The target is a DUF402 domain-containing protein from Streptomyces.

Target sequence: MHDIIATTPDGRFRVRLVPDEDAINPREDFDHLAHVLTIDTHGGWYAPIDKDGGPLADAWERVSWNRWQGIETFTRWARIYHNAIVIESRPERGPVSLWYLLGEDAEDLGILPEAYLDAERAEYQAWAEGDVYGYVVEQAVDWVRADDPQETRSDWEEVDSCWGHYGFEWAVAAAREALDRHTATALVA

Starting binder sequence: MDEEELEKYIPFVEEILKNYGGDKNELKKALEEALEKAGEPKVLTIPQVGYLVRKVVKKQNAENQ

This is the structural model for those sequences.
């Protein structure tokens, strides 16, 4: 779906969002700090998020026999003995999972490790739902035929684009900022 | 994007981290803004940003010893 998000008041620039069908899985290709335990695939309806559950997977296996108490027991244990940050993800479309950072990795970040962990989870979820976009800024271009000056045609030419915006609200904000940049440039000219 | 290509963004992360005190989402936004001003627009994933931050922090720790 190619939605026009905004148009400048003079009608000379607009920005639209385009689904990013080439978006990468954020869990691929690099050492990520968050580890993920896939708790419930809903009978195999969803694939596990990661290949394995990371360094605390064995501990989870020991308490996973009772899911409602196992999550609580694992989380408390991980926090006490590994200074871990643990969050639960229970999306409408996806497996139930536990996302965690080990205390030593949180220290390496040196900033808001809980916010970082939630950002990793949210970005993955956006990818998994196909909720990734690029914006395309377009400029109106008017054409006049040399053999018929009264015939005009208006086209839109791409003047900027940027892809890989995970999450619709993030993508809209990025698109509006890009449009504002072109509006400011046009006013100076 | 492989590690070699990603590492070219290290100087931008070093500059941002000098006075950074916000959360990770604000760091990603600041990095993307800096890249845009430098004529190198790029959107990075959160794990890619995390990788860069760890690399910079480890480099700075090694230089201080």
């Amino acid at each position: 779906m190619h939605d026009i998000i905004a148009t400048t008041p003079d009608g000379r620039f607009r920005v639209r969002l385009v689904p990013d069908e080439d978006a990468i899985n954020p869990r691929e290709d690099f050492d990520h700090l968050a580890h993920v335990l896939t708790i419930d695939t809903h009978g195999g309806w969803y694939a596990p998020i990661d290949k394995d559950g990371g360094p605390l997977a064995d501990a989870w296996e020991r308490v996973s026999w009772n899911r409602w108490q196992g999550i609580e027991t694992f989380t408390r244990w991980a926090r006490i003995y590994h200074n871990a940050i643990v969050i639960e993800s229970r999306p409408e479309r996806g497996p139930v999972s536990l996302w965690y950072l080990l205390g030593e990795d949180a220290e390496d970040l040196g900033i808001l490790p809980e916010a970082y962990l939630d950002a990793e989870r949210a970005e993955y979820q956006a990818w998994a739902e196909g909720d990734v976009y690029g914006y395309v800024v377009e400029q109106a271009v008017d054409w006049v035929r040399a053999d018929d000056p009264q015939e005009t045609r208006s086209d839109w030419e791409e003047v900027d684009s940027c892809w890989g915006h995970y999450g619709f609200e993030w993508a809209v904000a990025a698109a509006r900022e890009a449009l504002d940049r072109h509006t400011a440039t046009a006013l100076v000219a | 994007m492989d590690e070699e290509e990603l590492e070219k963004y290290i100087p931008f992360v070093e500059e941002i981290l000098k006075n950074y005190g916000g959360d990770k989402n604000e760091l990603k936004k600041a990095l993307e803004e800096a890249l845009e001003k430098a004529g190198e627009p790029k959107v990075l994933t959160i794990p890619q940003v995390g990788y860069l931050v760890r690399k910079v922090v480890k480099k700075q720790n090694a230089e201080n010893q």

All structures and outcomes here are computed predictions, and none has been tested experimentally.

## Design 1: N25F and L44K

As a result of N25F and L44K, predicted affinity decreases, and the starting design remains the current lead. In the lead, binder N25 in helix 2 rests against target W170, while the binder's loop residue L44 has no consistent target contact. The variant cannot be placed on the target with confidence, and neither swap can be blamed individually.

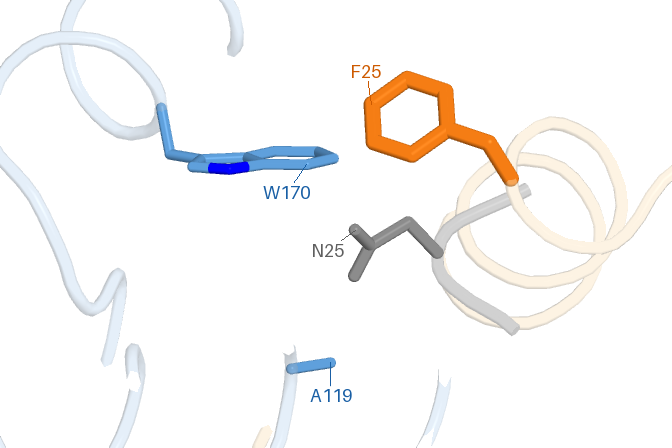
N25F laid onto the earlier design's pose near target A119 and W170, with the old side chain gray, the new one orange and target residues blue. Here and below, any dashes link polar atoms that lie close in one sampled model; the text goes by what most predictions agree on, which may be fewer bonds.

## Design 2: L6A and E36A

When you put L6A and E36A into the binder, predicted affinity holds about level, so the lead is unchanged. The alanines give up binder L6's contact with target F30 and binder E36's salt bridge to target R181. Binder K28 also loses its salt bridge to target E123, and binder Y51 its contact with F30. Removing the repulsion between E36 and target D160 may offset these losses.

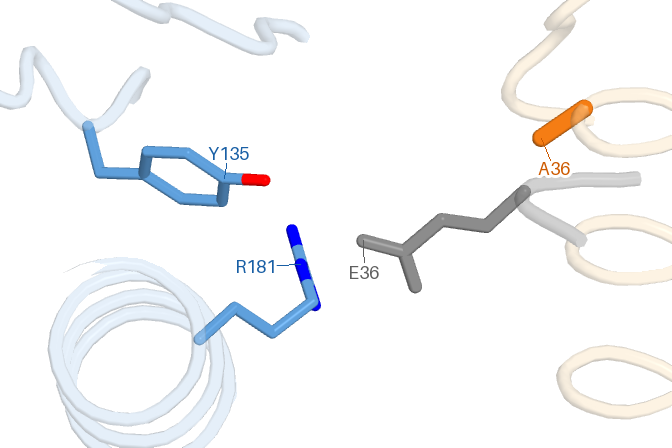
E36A with target Y135 and R181.

## Design 3: I46E

The binder is modified through I46E, and its modelled affinity falls sharply. In the lead, I46 in helix 3 lies against target Y116, A119, E120 and E123, with a backbone hydrogen bond to E123. The variant has no reliable pose and is dropped. Glutamate probably sacrifices hydrophobic packing while bringing a negative charge up to two acidic side chains.

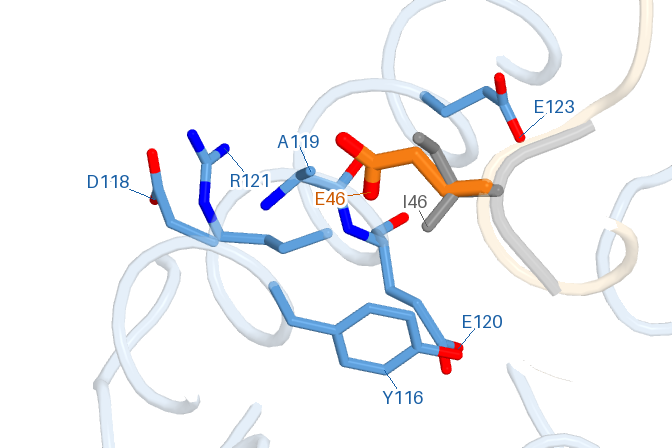
I46E with target Y116, A119, E120 and E123.

## Design 4: G50L

As a result of G50L, expected affinity drops steeply, and the lead keeps its glycine. Binder G50 in helix 3 only grazes target Y116. No dependable placement emerges with leucine. A plausible reading is that the helix passes too close to the target here to leave room for a large side chain.

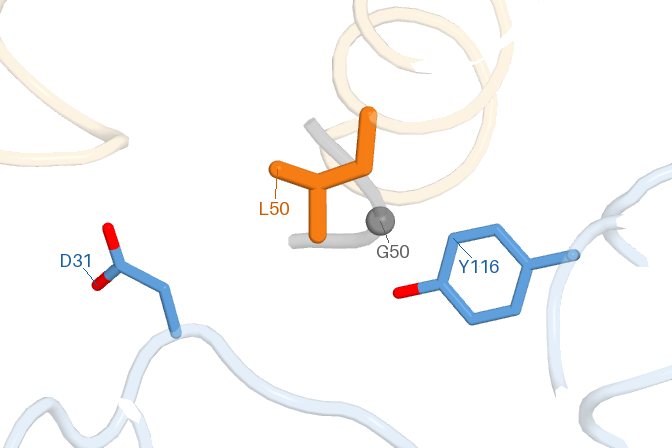
G50L with target D31 and Y116.

## Design 5: L6P and L27E

Putting L6P and L27E into the binder lowers predicted affinity, and neither is kept. Binder L6 in helix 1 touches target F30, whereas L27 in helix 2 has no regular partner on the target. The variant's pose is uncertain. Proline can disrupt a helix, and glutamate could disturb the binder's own packing, so either swap may act through the fold.

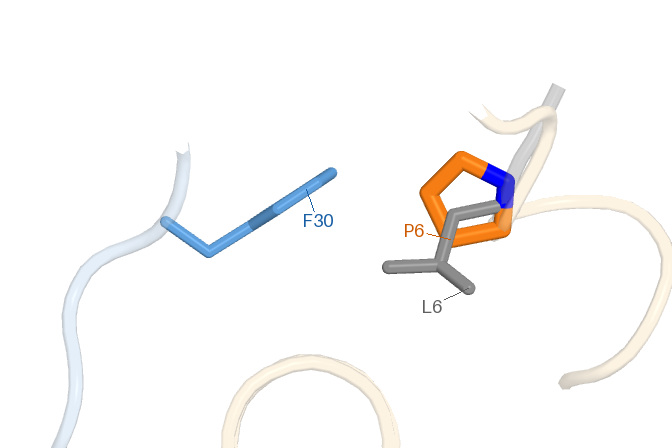
L6P laid onto the earlier design's pose beside target F30.

## Design 6: L6K and V57L

With L6K and V57L, the binder's computed affinity falls, and the lead stands. Lysine replaces a hydrophobic neighbor of target F30, while leucine enlarges a helix 3 residue that just brushes target D108. Without a trustworthy pose, the contacts cannot say which change matters.

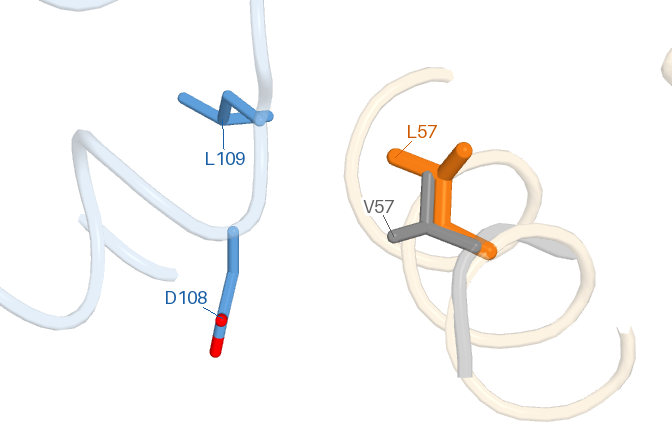
V57L laid onto the earlier design's pose near target D108 and L109.

## Design 7: L27E and V53L

As a result of L27E and V53L, predicted affinity decreases greatly, and both are set aside. Binder V53 in helix 3 sits against target L109 in the lead, but the variant finds no convincing position. Leucine may crowd that contact. L27E is shared with design 5, which makes it a suspect too, though neither design isolates it.

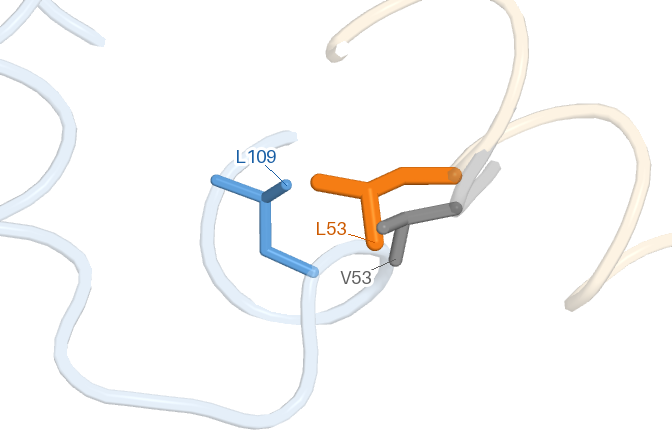
V53L laid onto the earlier design's pose beside target L109.

## Design 8: V43K

When you put V43K into the binder, modelled affinity falls a long way, so valine stays. In the lead, this loop residue lies against G164 in a target strand. Glycine leaves the strand's backbone exposed, which likely suits a compact hydrophobic side chain better than a long, charged one. The lysine variant cannot be reliably positioned.

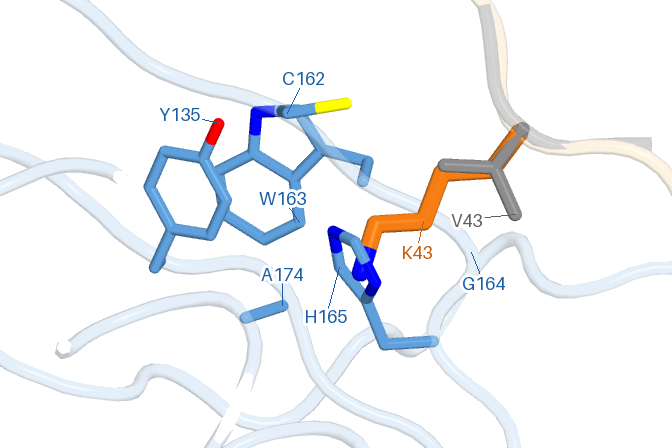
V43K laid onto the earlier design's pose near target C162, W163, G164 and H165.

## Design 9: E3K and E36W

The binder is modified through E3K and E36W, and its predicted affinity rises. This design becomes the current lead. Binder K3 in helix 1 keeps the contact with target F30 and adds a salt bridge to target D31. Binder W36 in helix 2 still lies against target R181, giving up the salt bridge but also the repulsion from target D160.

Elsewhere, binder R54 gains a salt bridge to target D108, and binder E33 no longer sits close to the like-charged target E177. Removing two negative charges plausibly suits this acidic surface, although this comparison cannot divide the credit.

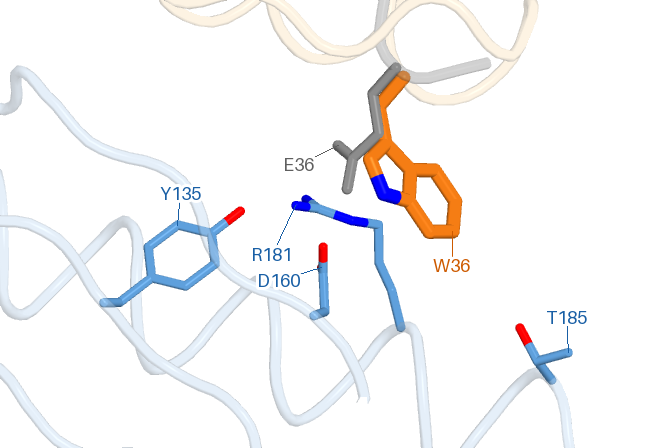
E36W with target Y135, D160, R181 and T185.

## Design 10: L6M and T45K

As a result of L6M and T45K, expected affinity decreases sharply, and neither is carried forward. In the lead, binder L6 contacts target F30, and the binder's loop residue T45 lightly touches target E123 and Y166. The variant's placement is unresolved. Lysine might seem a natural partner for E123, but it may fit poorly in the turn into helix 3. A cost from methionine cannot be excluded.

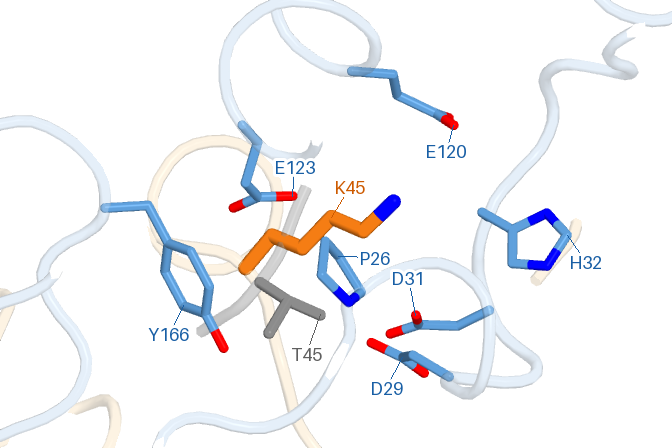
T45K with target D29, E120, E123 and Y166.

## Design 11: K3H and I46R

When you put K3H and I46R into the binder, predicted affinity drops heavily, and the lead is retained. There is no credible pose to inspect. Histidine, being mostly neutral, is unlikely to preserve binder K3's salt bridge to target D31. Arginine complements the nearby acids in charge, yet probably cannot reproduce isoleucine's fit against target Y116 and A119.

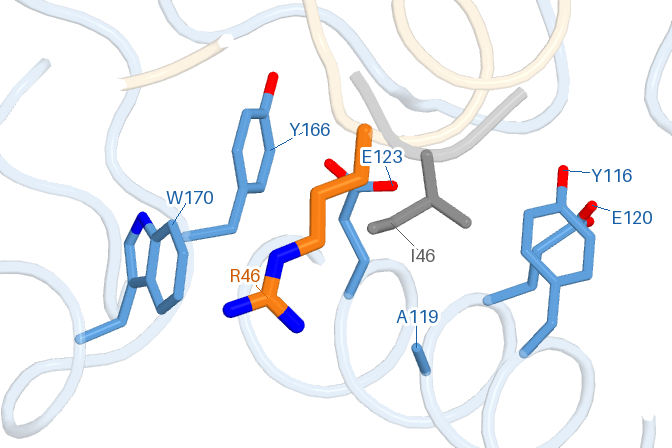
I46R with target Y116, A119, E120 and E123.

## Design 12: T45N and Y51F

With T45N and Y51F, the binder's modelled affinity falls steeply, and the pair is discarded. Both swaps look mild, but the complex is no longer predicted with confidence. Binder Y51 in helix 3 leans on target F30, and phenylalanine retains the ring. Together with design 10, this hints that threonine shapes the binder loop near target E123 and Y166, though the lost tyrosine hydroxyl could also matter.

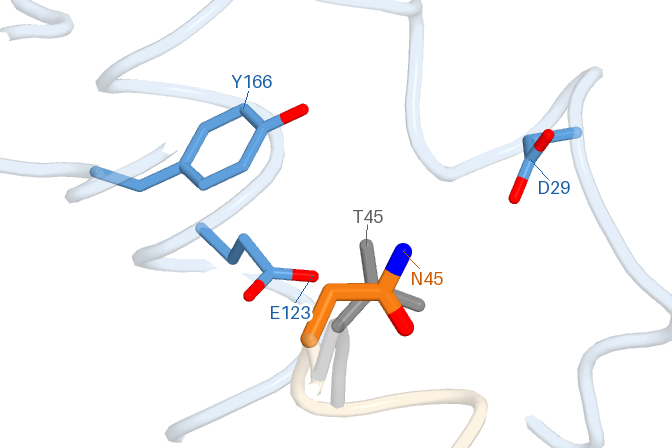
T45N laid onto the earlier design's pose near target D29, E123 and Y166.

## Design 13: N25M and P47I

As a result of N25M and P47I, predicted affinity increases, and both join the current lead. Binder N25 only skims target A119 and W170 in the previous lead, whereas methionine settles against W170. Early in helix 3, binder I47 keeps proline's contacts with target H32 and E120 and also reaches P26, R27 and F30. Binder T45 now rests on target E123. Fuller hydrophobic packing is the likely explanation, from either swap or both.

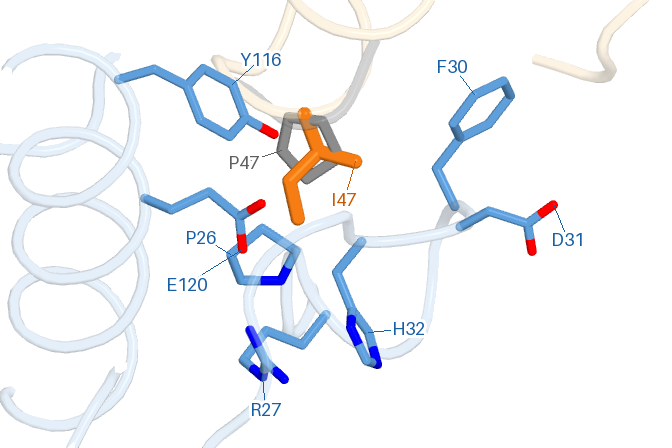
P47I with target P26, R27, F30, H32 and E120.

## Design 14: R54W

Putting R54W into the binder greatly lowers computed affinity, so arginine stays. From helix 3, R54 lies along target L33, D108 and L109 and forms a salt bridge with D108. Tryptophan still touches L33 and D108, but loses L109 and replaces the salt bridge with a hydrogen bond. Binder K24 also loses contact with target Y116. The site appears to prefer a flexible chain with a positive tip to a rigid ring.

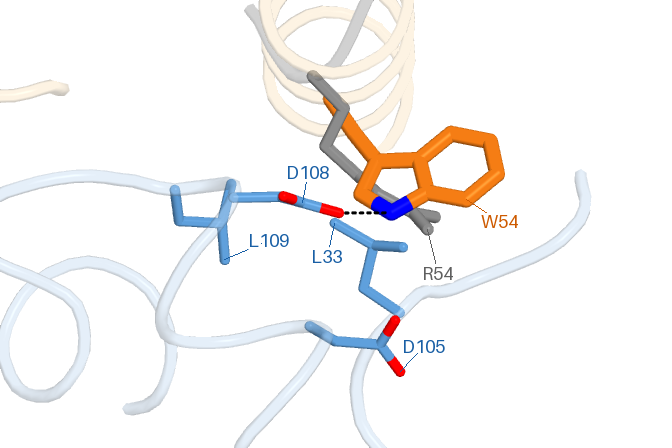
R54W with target L33, D105, D108 and L109.

## Design 15: K3E

The binder is modified through K3E, restoring the starting residue, and its predicted affinity falls. Glutamate still touches target F30 but cannot form the salt bridge to target D31. This single swap shows that lysine contributes in its own right, most likely through that charge pair, and the lead keeps K3.

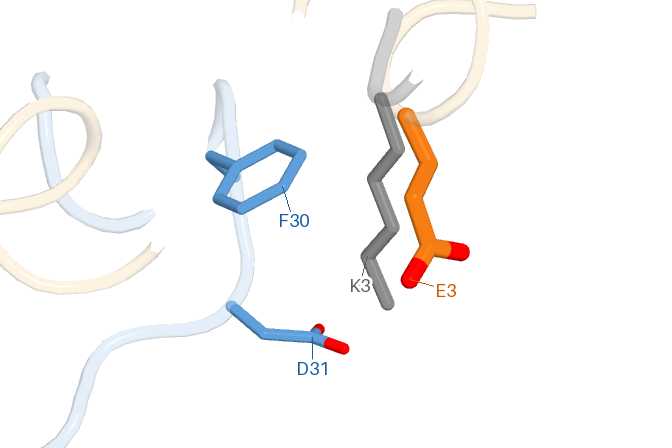
K3E with target F30 and D31.

## Design 16: K28E and I46R

As a result of K28E and I46R, expected affinity decreases sharply, and neither is adopted. In the lead, binder K28 in helix 2 lies against target W170, and binder I46 against the target helix bearing Y116 and E123. The variant has no well-defined pose. The outcome matches the other designs with a charge at position 46, though E28 may also be repelled by the acidic surface.

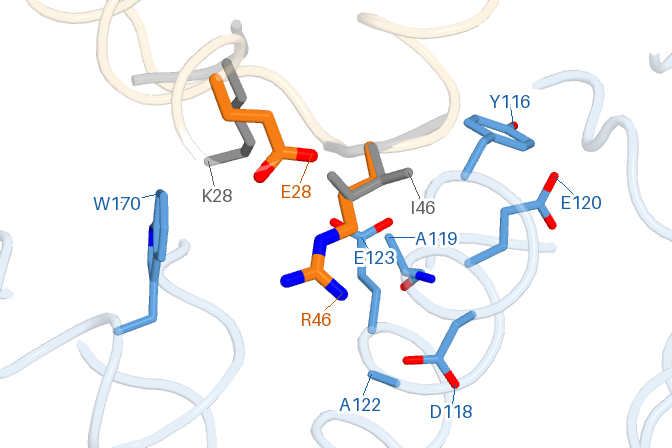
I46R and K28E laid onto the earlier design's pose near target Y116, E120, E123 and W170.

## Design 17: K24I

When you put K24I into the binder, predicted affinity rises, making this the current lead. Binder K24 in helix 2 touches target L112 and Y116, while isoleucine keeps only Y116. Binder V43 also loses a contact with target C162. The contacts alone do not explain the gain, though an uncharged, hydrophobic side chain may be easier to bury against the tyrosine ring.

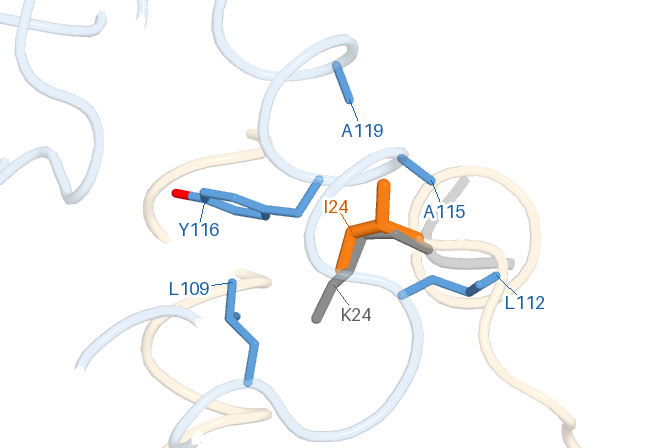
K24I with target L109, L112, A115, Y116 and A119.

## The resulting binder

Design 17 is the best overall, carrying E3K, K24I, N25M, E36W and P47I. Its predicted affinity is far above that of the starting design, and its interface is modelled with confidence.

Final binder sequence: MDKEELEKYIPFVEEILKNYGGDIMELKKALEEALWKAGEPKVLTIIQVGYLVRKVVKKQNAENQ

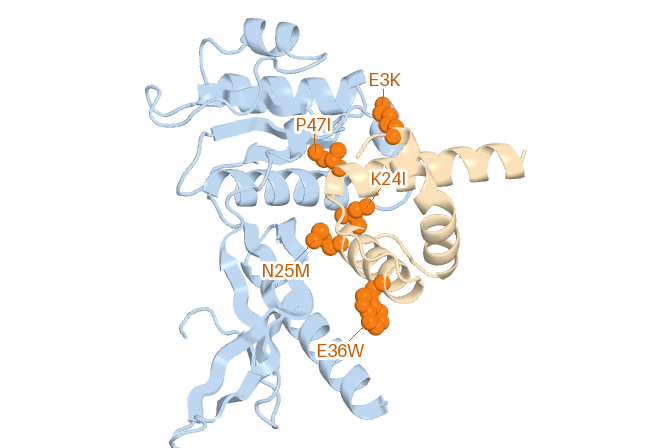
The whole final complex, with the target pale blue, the binder pale orange and side chains that differ from the start shown as orange spheres.

## What the target wants

The predictions favor a hydrophobic center on binder helix 3. I46 sits against target Y116, A119, E120 and E123, and I47 reaches from E120 to the patch around target F30, which binder L6, Q48 and Y51 also touch. From helix 2, they favor isoleucine at 24 against target Y116. Binder M25 on target W170 and binder W36 on target R181 belong to improved designs, although, like I47, neither is tested alone.

Around that center, the predictions favor positive side chains at particular sites: binder K3 beside target D31, and binder R54 beside target D108. The R54 salt bridge is absent from the final model, though its packing persists.

They disfavor charge at binder position 46, lysine at 43, leucine in place of G50, tryptophan at 54 and glutamate at 3. Keeping binder T45 and L27 also looks prudent, on the weaker evidence of paired swaps. Acidic as this surface is, added positive charge appears to help where it meets a partner without displacing close hydrophobic packing.